# Fitting a minibinder to NACHT, LRR and PYD domains-containing protein 14-like

An aspartate sits on a strand of the target, offering a partner both backbone hydrogen bonds and a negative charge. The target is NACHT, LRR and PYD domains-containing protein 14-like from *Oreochromis aureus*, possibly a single domain of it. Every structure and outcome here is a computational prediction, and none comes from an experiment.

Target sequence: MRLLDVGYNKNLQDSGVKHLCGFLESPGCGLETLRLKDCGLSKISCDYLAAALKSNPSHLRDVDLWDNNLTYPDVKQLSDLQQSPDYRLETLGWG

Starting binder, 71 residues: DDLEIIIRLRRDPDGSYSVVVVIFANNPEDVEKAEKIMEKLNKLIKKSGGKLTSELLKKLLEIIYEELRDD

Backbone model:
Amino acid sequence: MRLLDVGYNKNLQDSGVKHLCGFLESPGCGLETLRLKDCGLSKISCDYLAAALKSNPSHLRDVDLWDNNLTYPDVKQLSDLQQSPDYRLETLGWG
Amino acid sequence: DDLEIIIRLRRDPDGSYSVVVVIFANNPEDVEKAEKIMEKLNKLIKKSGGKLTSELLKKLLEIIYEELRDD
Repeated sequence: MRLLDVGYNKNLQDSGVKHLCGFLESPGCGLETLRLKDCGLSKISCDYLAAALKSNPSHLRDVDLWDNNLTYPDVKQLSDLQQSPDYRLETLGWG
Repeated sequence: DDLEIIIRLRRDPDGSYSVVVVIFANNPEDVEKAEKIMEKLNKLIKKSGGKLTSELLKKLLEIIYEELRDD
């Protein structure tokens, strides 16, 4: 699986993202694109995603967090990973 | 496997909400796997009453992971 889109699920929230992070940390996960637009997320989810990428940095390239009312301080950890050569994260959308 | 999986809420014409799953198989050899995954996910969604909760999402992801491992 290269792409998973669970966007527009306003009741998914941070607890749903925690379950996604368990999936992302799985050794066989080859996911490249994750879309979470308008899912009721907070900085907590950004921190979960950052931890998951640190645990399994090899595949995820695109993360869409638009329409979750996030600001730069919320996504800073993910933005730092995007700029690091140790990670594959190329696209990070938020706002 | 080169599958794209979309799980969303859709508002039906009668005003209720359904969980909708769409799977694209980018290669012909993945079509049977995509159909098997779709069948399993839809059965679980039907049993759950159609609302995408954190618990339902966990179960859907477990099915997807198991099927994509090629075990």

The binder's first strand pairs with the target around that aspartate, Asp5, while its second helix lies against the target's helix bearing Ser15, His19 and Phe23. Each mutant carries one binder edit and is compared with the running best, initially the starting design.

## The second helix and the loop before it

Is tyrosine 65 to lysine an upgrade? Yes, a predicted upgrade, and this mutant becomes the running best. The tyrosine touches the target's Phe23 and Ser26. Lysine keeps only Phe23, which the binder's Ile64 now reaches too, so removing the bulky ring may let the helix settle closer.

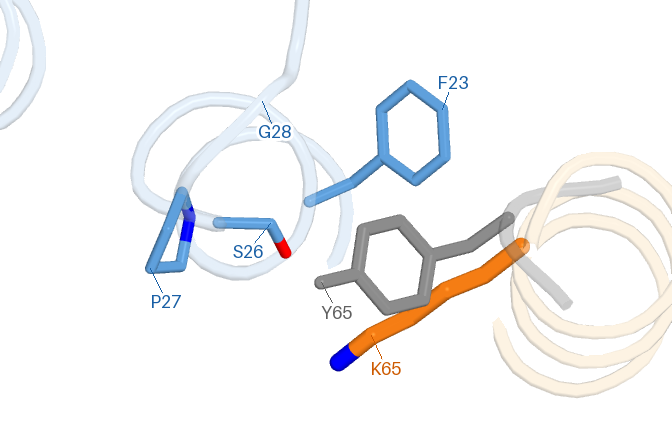
Tyrosine 65 (gray) to lysine (orange), with the target's Phe23 and Ser26 among the residues in blue. Each close-up shows one of several predicted models, with close polar atoms joined by dashes; the description keeps to bonds found in a majority of the models.

Does serine 54 to histidine undermine what the running best does well? Yes, it undermines predicted binding. Serine, early in the second helix, hydrogen-bonds to the target's Ser15, whereas histidine leans on His19 instead. The binder's Asp1 and Ile64 also lose contacts, suggesting that the larger side chain shifts the whole fit.

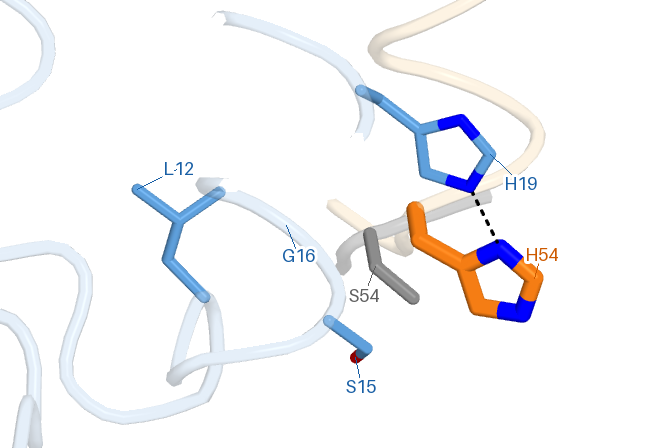
Serine 54 to histidine, near the target's Ser15 and His19.

Does leucine 52 to isoleucine improve recognition of the target? No, modelled recognition is about the same. Either isomer rests against the target's Asn9 from the binder's loop. New contacts from the binder's Arg8 to Gly7 and Ser54 to His19 bring no clear gain, and leucine stays.

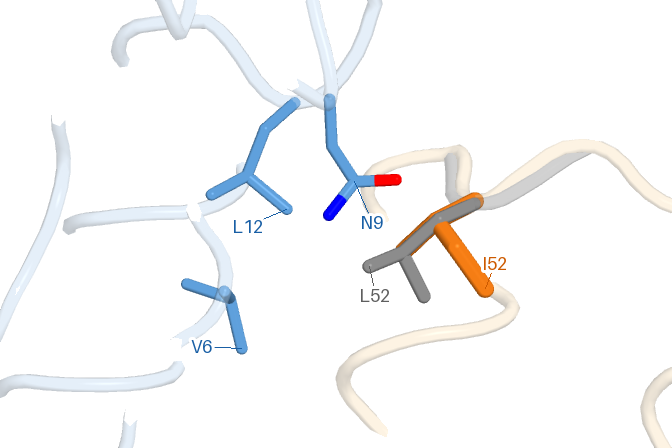
Leucine 52 to isoleucine, beside the target's Val6, Asn9 and Leu12.

## The strand opposite Asp5

Tell me if arginine 8 to leucine compromises binding. Yes, predicted binding is severely compromised. Arginine forms a salt bridge with the target's Asp5 and lies against Tyr8. Leucine cannot pair with a charge, and the mutant has no reliably modelled position on the target, so the arginine probably anchors the strand.

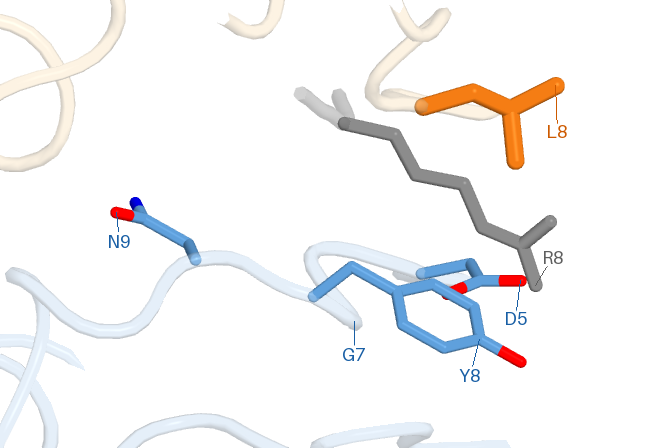
Arginine 8 to leucine, with the target's Asp5 and Tyr8.

## The helix opposite His19 and Phe23

True or false: with lysine 65 to glutamate, the binder no longer binds as well as the running best. False; it is predicted to bind about as well. Glutamate preserves the contact with the target's Phe23 and adds a hydrogen bond to Ser26. The sign of the charge seems unimportant here.

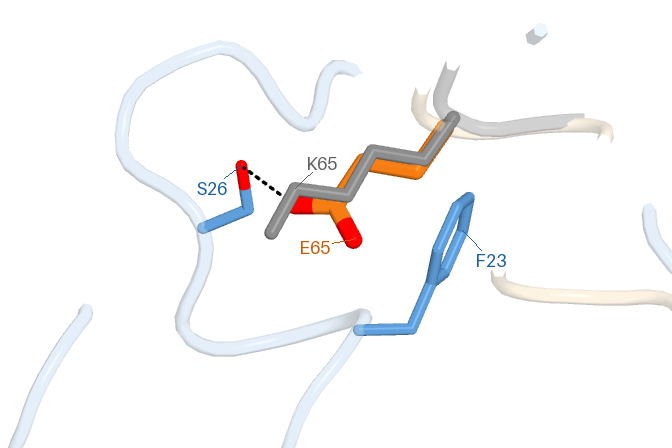
Lysine 65 to glutamate, by the target's Phe23 and Ser26.

Would lysine 65 to asparagine leave binding unaffected? Yes, essentially unaffected in the prediction, so lysine stays. Asparagine also meets the target's Phe23 and hydrogen-bonds to Ser26. With positive, negative and neutral residues performing alike, the earlier gain probably comes from losing tyrosine.

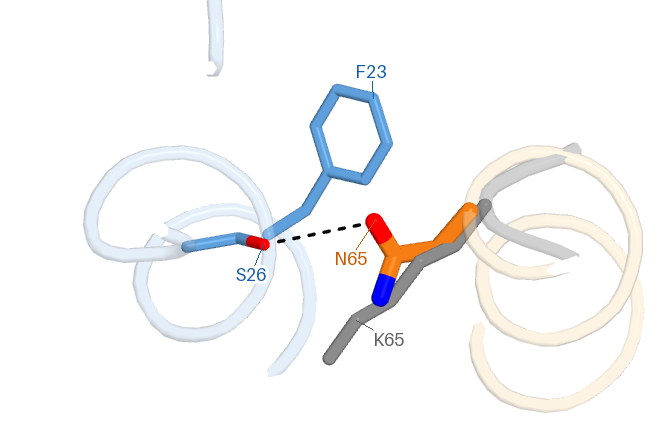
Lysine 65 to asparagine, by the target's Phe23 and Ser26.

Is lysine 58 to leucine an upgrade? Yes, it is computed to be one, and it is carried forward. Both residues lie against the target's His19, but leucine offers the ring a compact, uncharged surface that may suit it better. The binder's Leu52 also gains contact with the target's Val6.

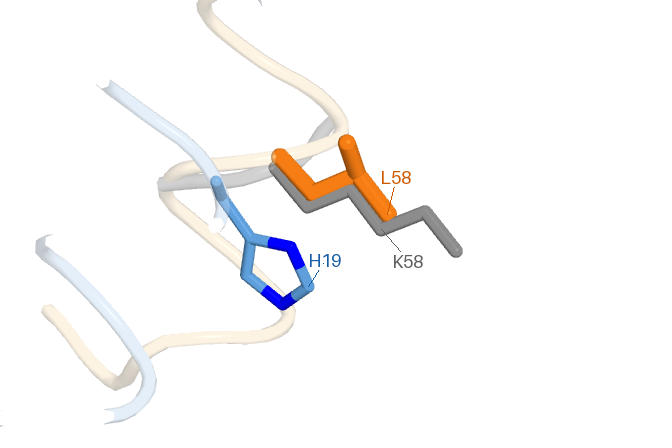
Lysine 58 to leucine, against the target's His19.

Does isoleucine 64 to leucine undermine the running best? Yes, binding is expected to weaken. Both side chains touch the target's Met1 and Phe23, so the contacts do not explain the loss. Isoleucine's branching may simply fit better.

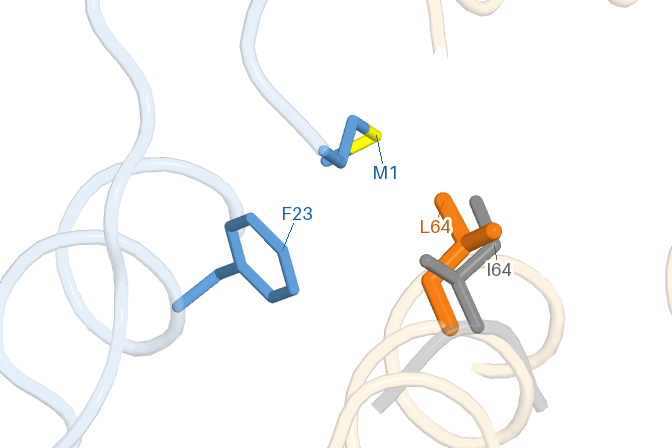
Isoleucine 64 to leucine, with the target's Met1 and Phe23.

## Along the paired strand

Does arginine 10 to isoleucine confer better recognition? No, predicted recognition worsens. Neither residue keeps steady contact with the target, yet the binder's Leu52 loses the target's Val6 and Leu12. The effect looks indirect, perhaps passing through the binder's own fold.

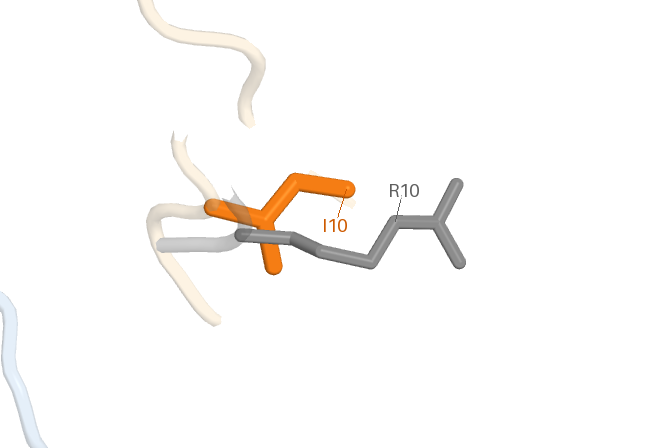
Arginine 10 to isoleucine, with no target residue close enough to draw.

Tell me if isoleucine 6 to phenylalanine compromises binding. No, modelled binding is intact. Isoleucine touches the target's Asp5, and the larger ring reaches Leu3 as well. The extra contact brings no evident benefit, and isoleucine is retained.

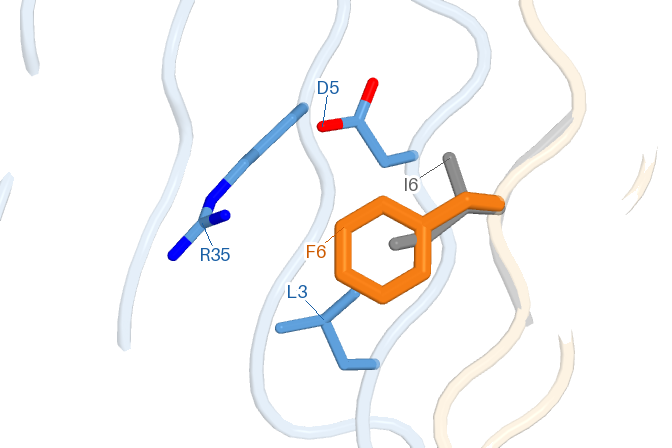
Isoleucine 6 to phenylalanine, near the target's Leu3, Asp5 and Arg35.

## Facing His19

True or false: with leucine 58 to histidine, the binder falls behind the running best. True, it is predicted to bind less well. Histidine still meets the target's His19, but the binder's Asp2 loses its packing against Arg2, and Leu52 parts from Val6 and Leu12. As with lysine, a polar side chain seems to seat this helix less well than leucine.

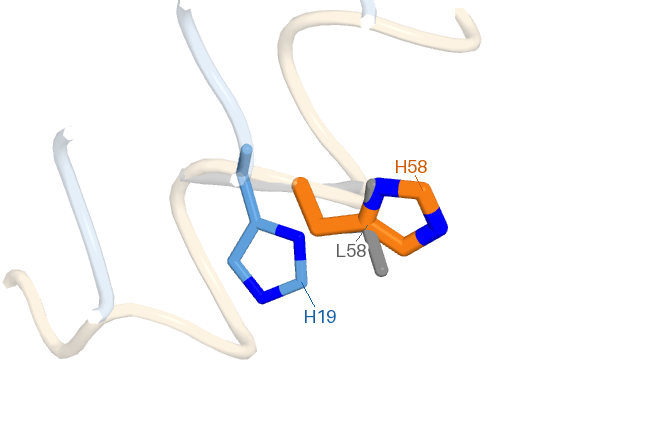
Leucine 58 to histidine, against the target's His19.

## The strand beside Tyr8

Would leucine 9 to proline leave binding unaffected? No, predicted binding rises sharply, and this mutant becomes the running best. In the preceding design, leucine only grazes the target's Gly7, Tyr8 and Asn9, while proline settles against Tyr8. Proline rings often pack well with aromatics, and its rigidity may also steady the strand's end.

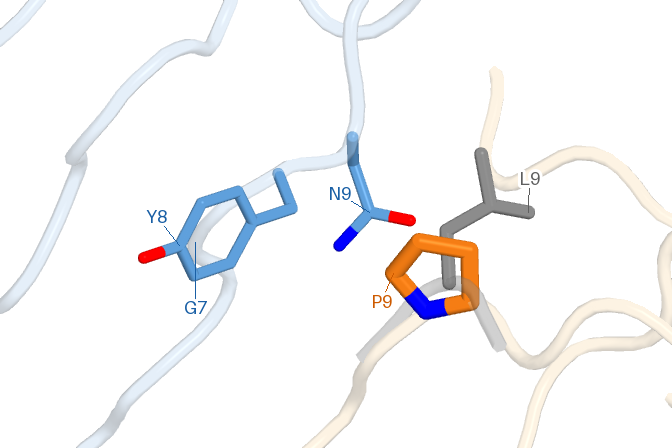
Leucine 9 to proline, beside the target's Gly7, Tyr8 and Asn9.

## The helix near Ser15

Is serine 54 to phenylalanine an upgrade? No, a large predicted downgrade. The hydrogen bond to the target's Ser15 disappears as the ring spreads over Asn11, Leu12, Ser15 and Gly16. The binder's Leu57 and Leu61 gain contacts, but Leu52 loses the target's Val6, Asn9 and Leu12. Like histidine, this ring seems too bulky for the original fit.

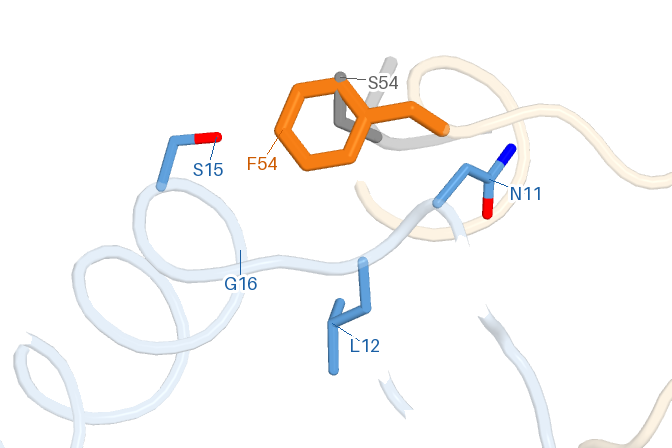
Serine 54 to phenylalanine, with the old binder laid onto the new pose near the target's Asn11, Leu12, Ser15 and Gly16.

Does serine 54 to proline undermine the running best? No, it keeps pace in the prediction, though serine stays. Proline gives up the hydrogen bond but nestles against the target's Ser15 and Gly16. Small size therefore appears to matter more than the hydroxyl.

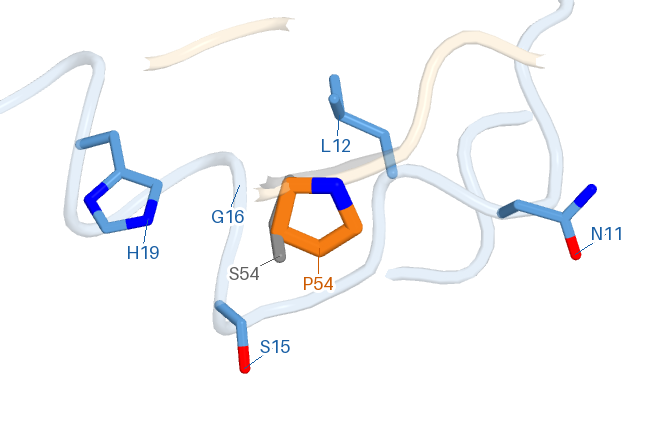
Serine 54 to proline, near the target's Ser15 and Gly16.

## The binder's N-terminus and first helix

Does leucine 3 to asparagine improve recognition? No, computed recognition hardly changes. This strand position loses contact with the target's Met1 but keeps its backbone hydrogen bond to Arg2, which needs no particular side chain.

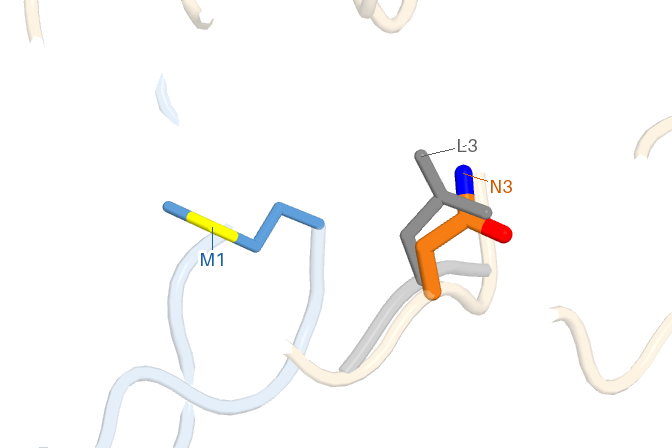
Leucine 3 to asparagine, next to the target's Met1.

Tell me if leucine 3 to isoleucine compromises binding. No, binding is expected to hold. Again the target's Met1 slips out of contact and the backbone bond to Arg2 survives. Leucine stays, although its side chain seems to add little.

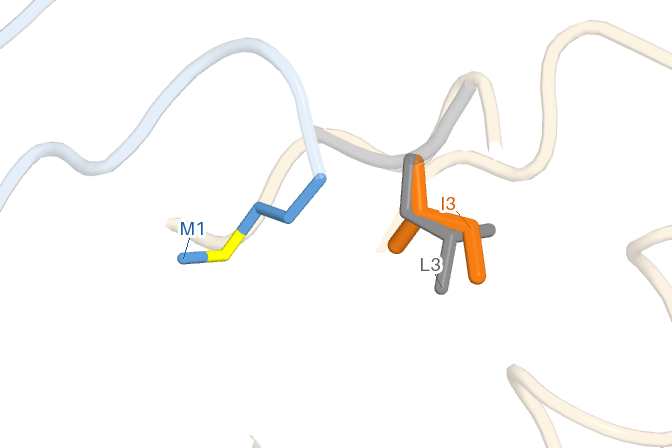
Leucine 3 to isoleucine, next to the target's Met1.

True or false: with aspartate 2 to serine, the binder no longer binds as well. False; predicted binding is about equal, and aspartate stays. Its salt bridge to the target's Arg2 gives way to a glancing touch, and the binder's Asp1 rearranges its hydrogen bonding to Met1. This charge pair in a terminal loop appears dispensable.

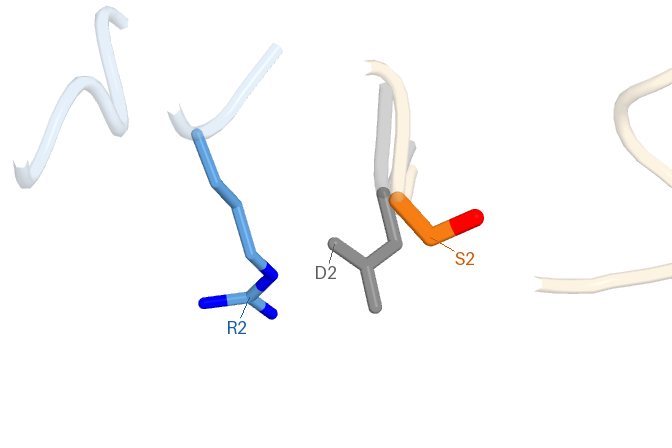
Aspartate 2 to serine, beside the target's Arg2.

Would glutamate 29 to lysine leave binding unaffected? Yes, essentially unaffected as modelled, and the edit is not kept. Neither residue, on the binder's first helix, holds contact with the target, which probably explains the indifference to charge.

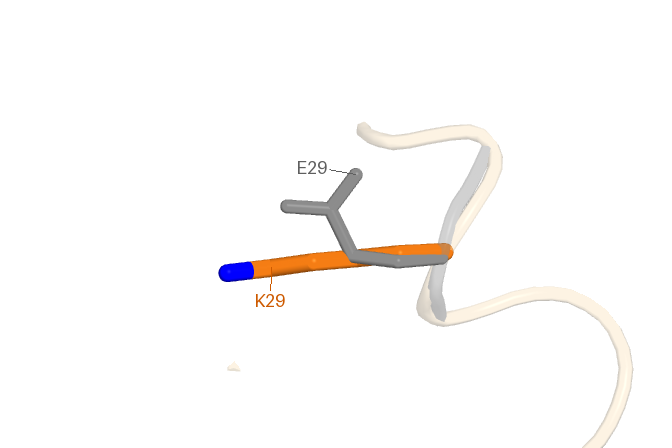
Glutamate 29 to lysine, with no target residue near enough to show.

## The whole interface

The overall best combines tyrosine 65 to lysine, lysine 58 to leucine and leucine 9 to proline. It is predicted to bind far better than the start, with a confidently modelled interface.

Final binder: DDLEIIIRPRRDPDGSYSVVVVIFANNPEDVEKAEKIMEKLNKLIKKSGGKLTSELLLKLLEIIKEELRDD

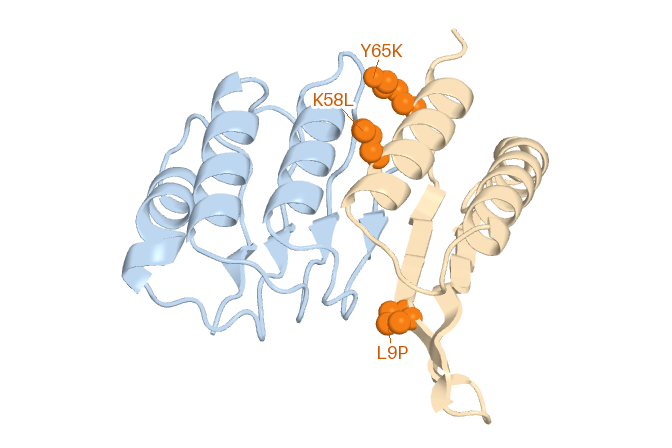
The final complex, with the target pale blue, the binder pale orange and the changed side chains as orange spheres.

The predictions favor a binder strand that pairs with the target's backbone from Arg2 to Asp5, with arginine at position 8 to meet Asp5 and proline at 9 against Tyr8. They also favor keeping arginine at 10, although it makes no steady contact. Binder positions 2, 3, 6 and 29 tolerate the changes tried.

Across the target's helix, the favored design presents a nonpolar face: the binder's Leu52 and Leu57 meet Leu12, Leu58 meets His19, and Leu61 and Ile64 meet Phe23. Position 54 calls for a small residue and position 65 for a polar, nonaromatic one. The predictions argue against aromatic rings at 54, tyrosine at 65, lysine or histidine at 58, leucine at 64 and trading away the arginine that pairs with the target's Asp5.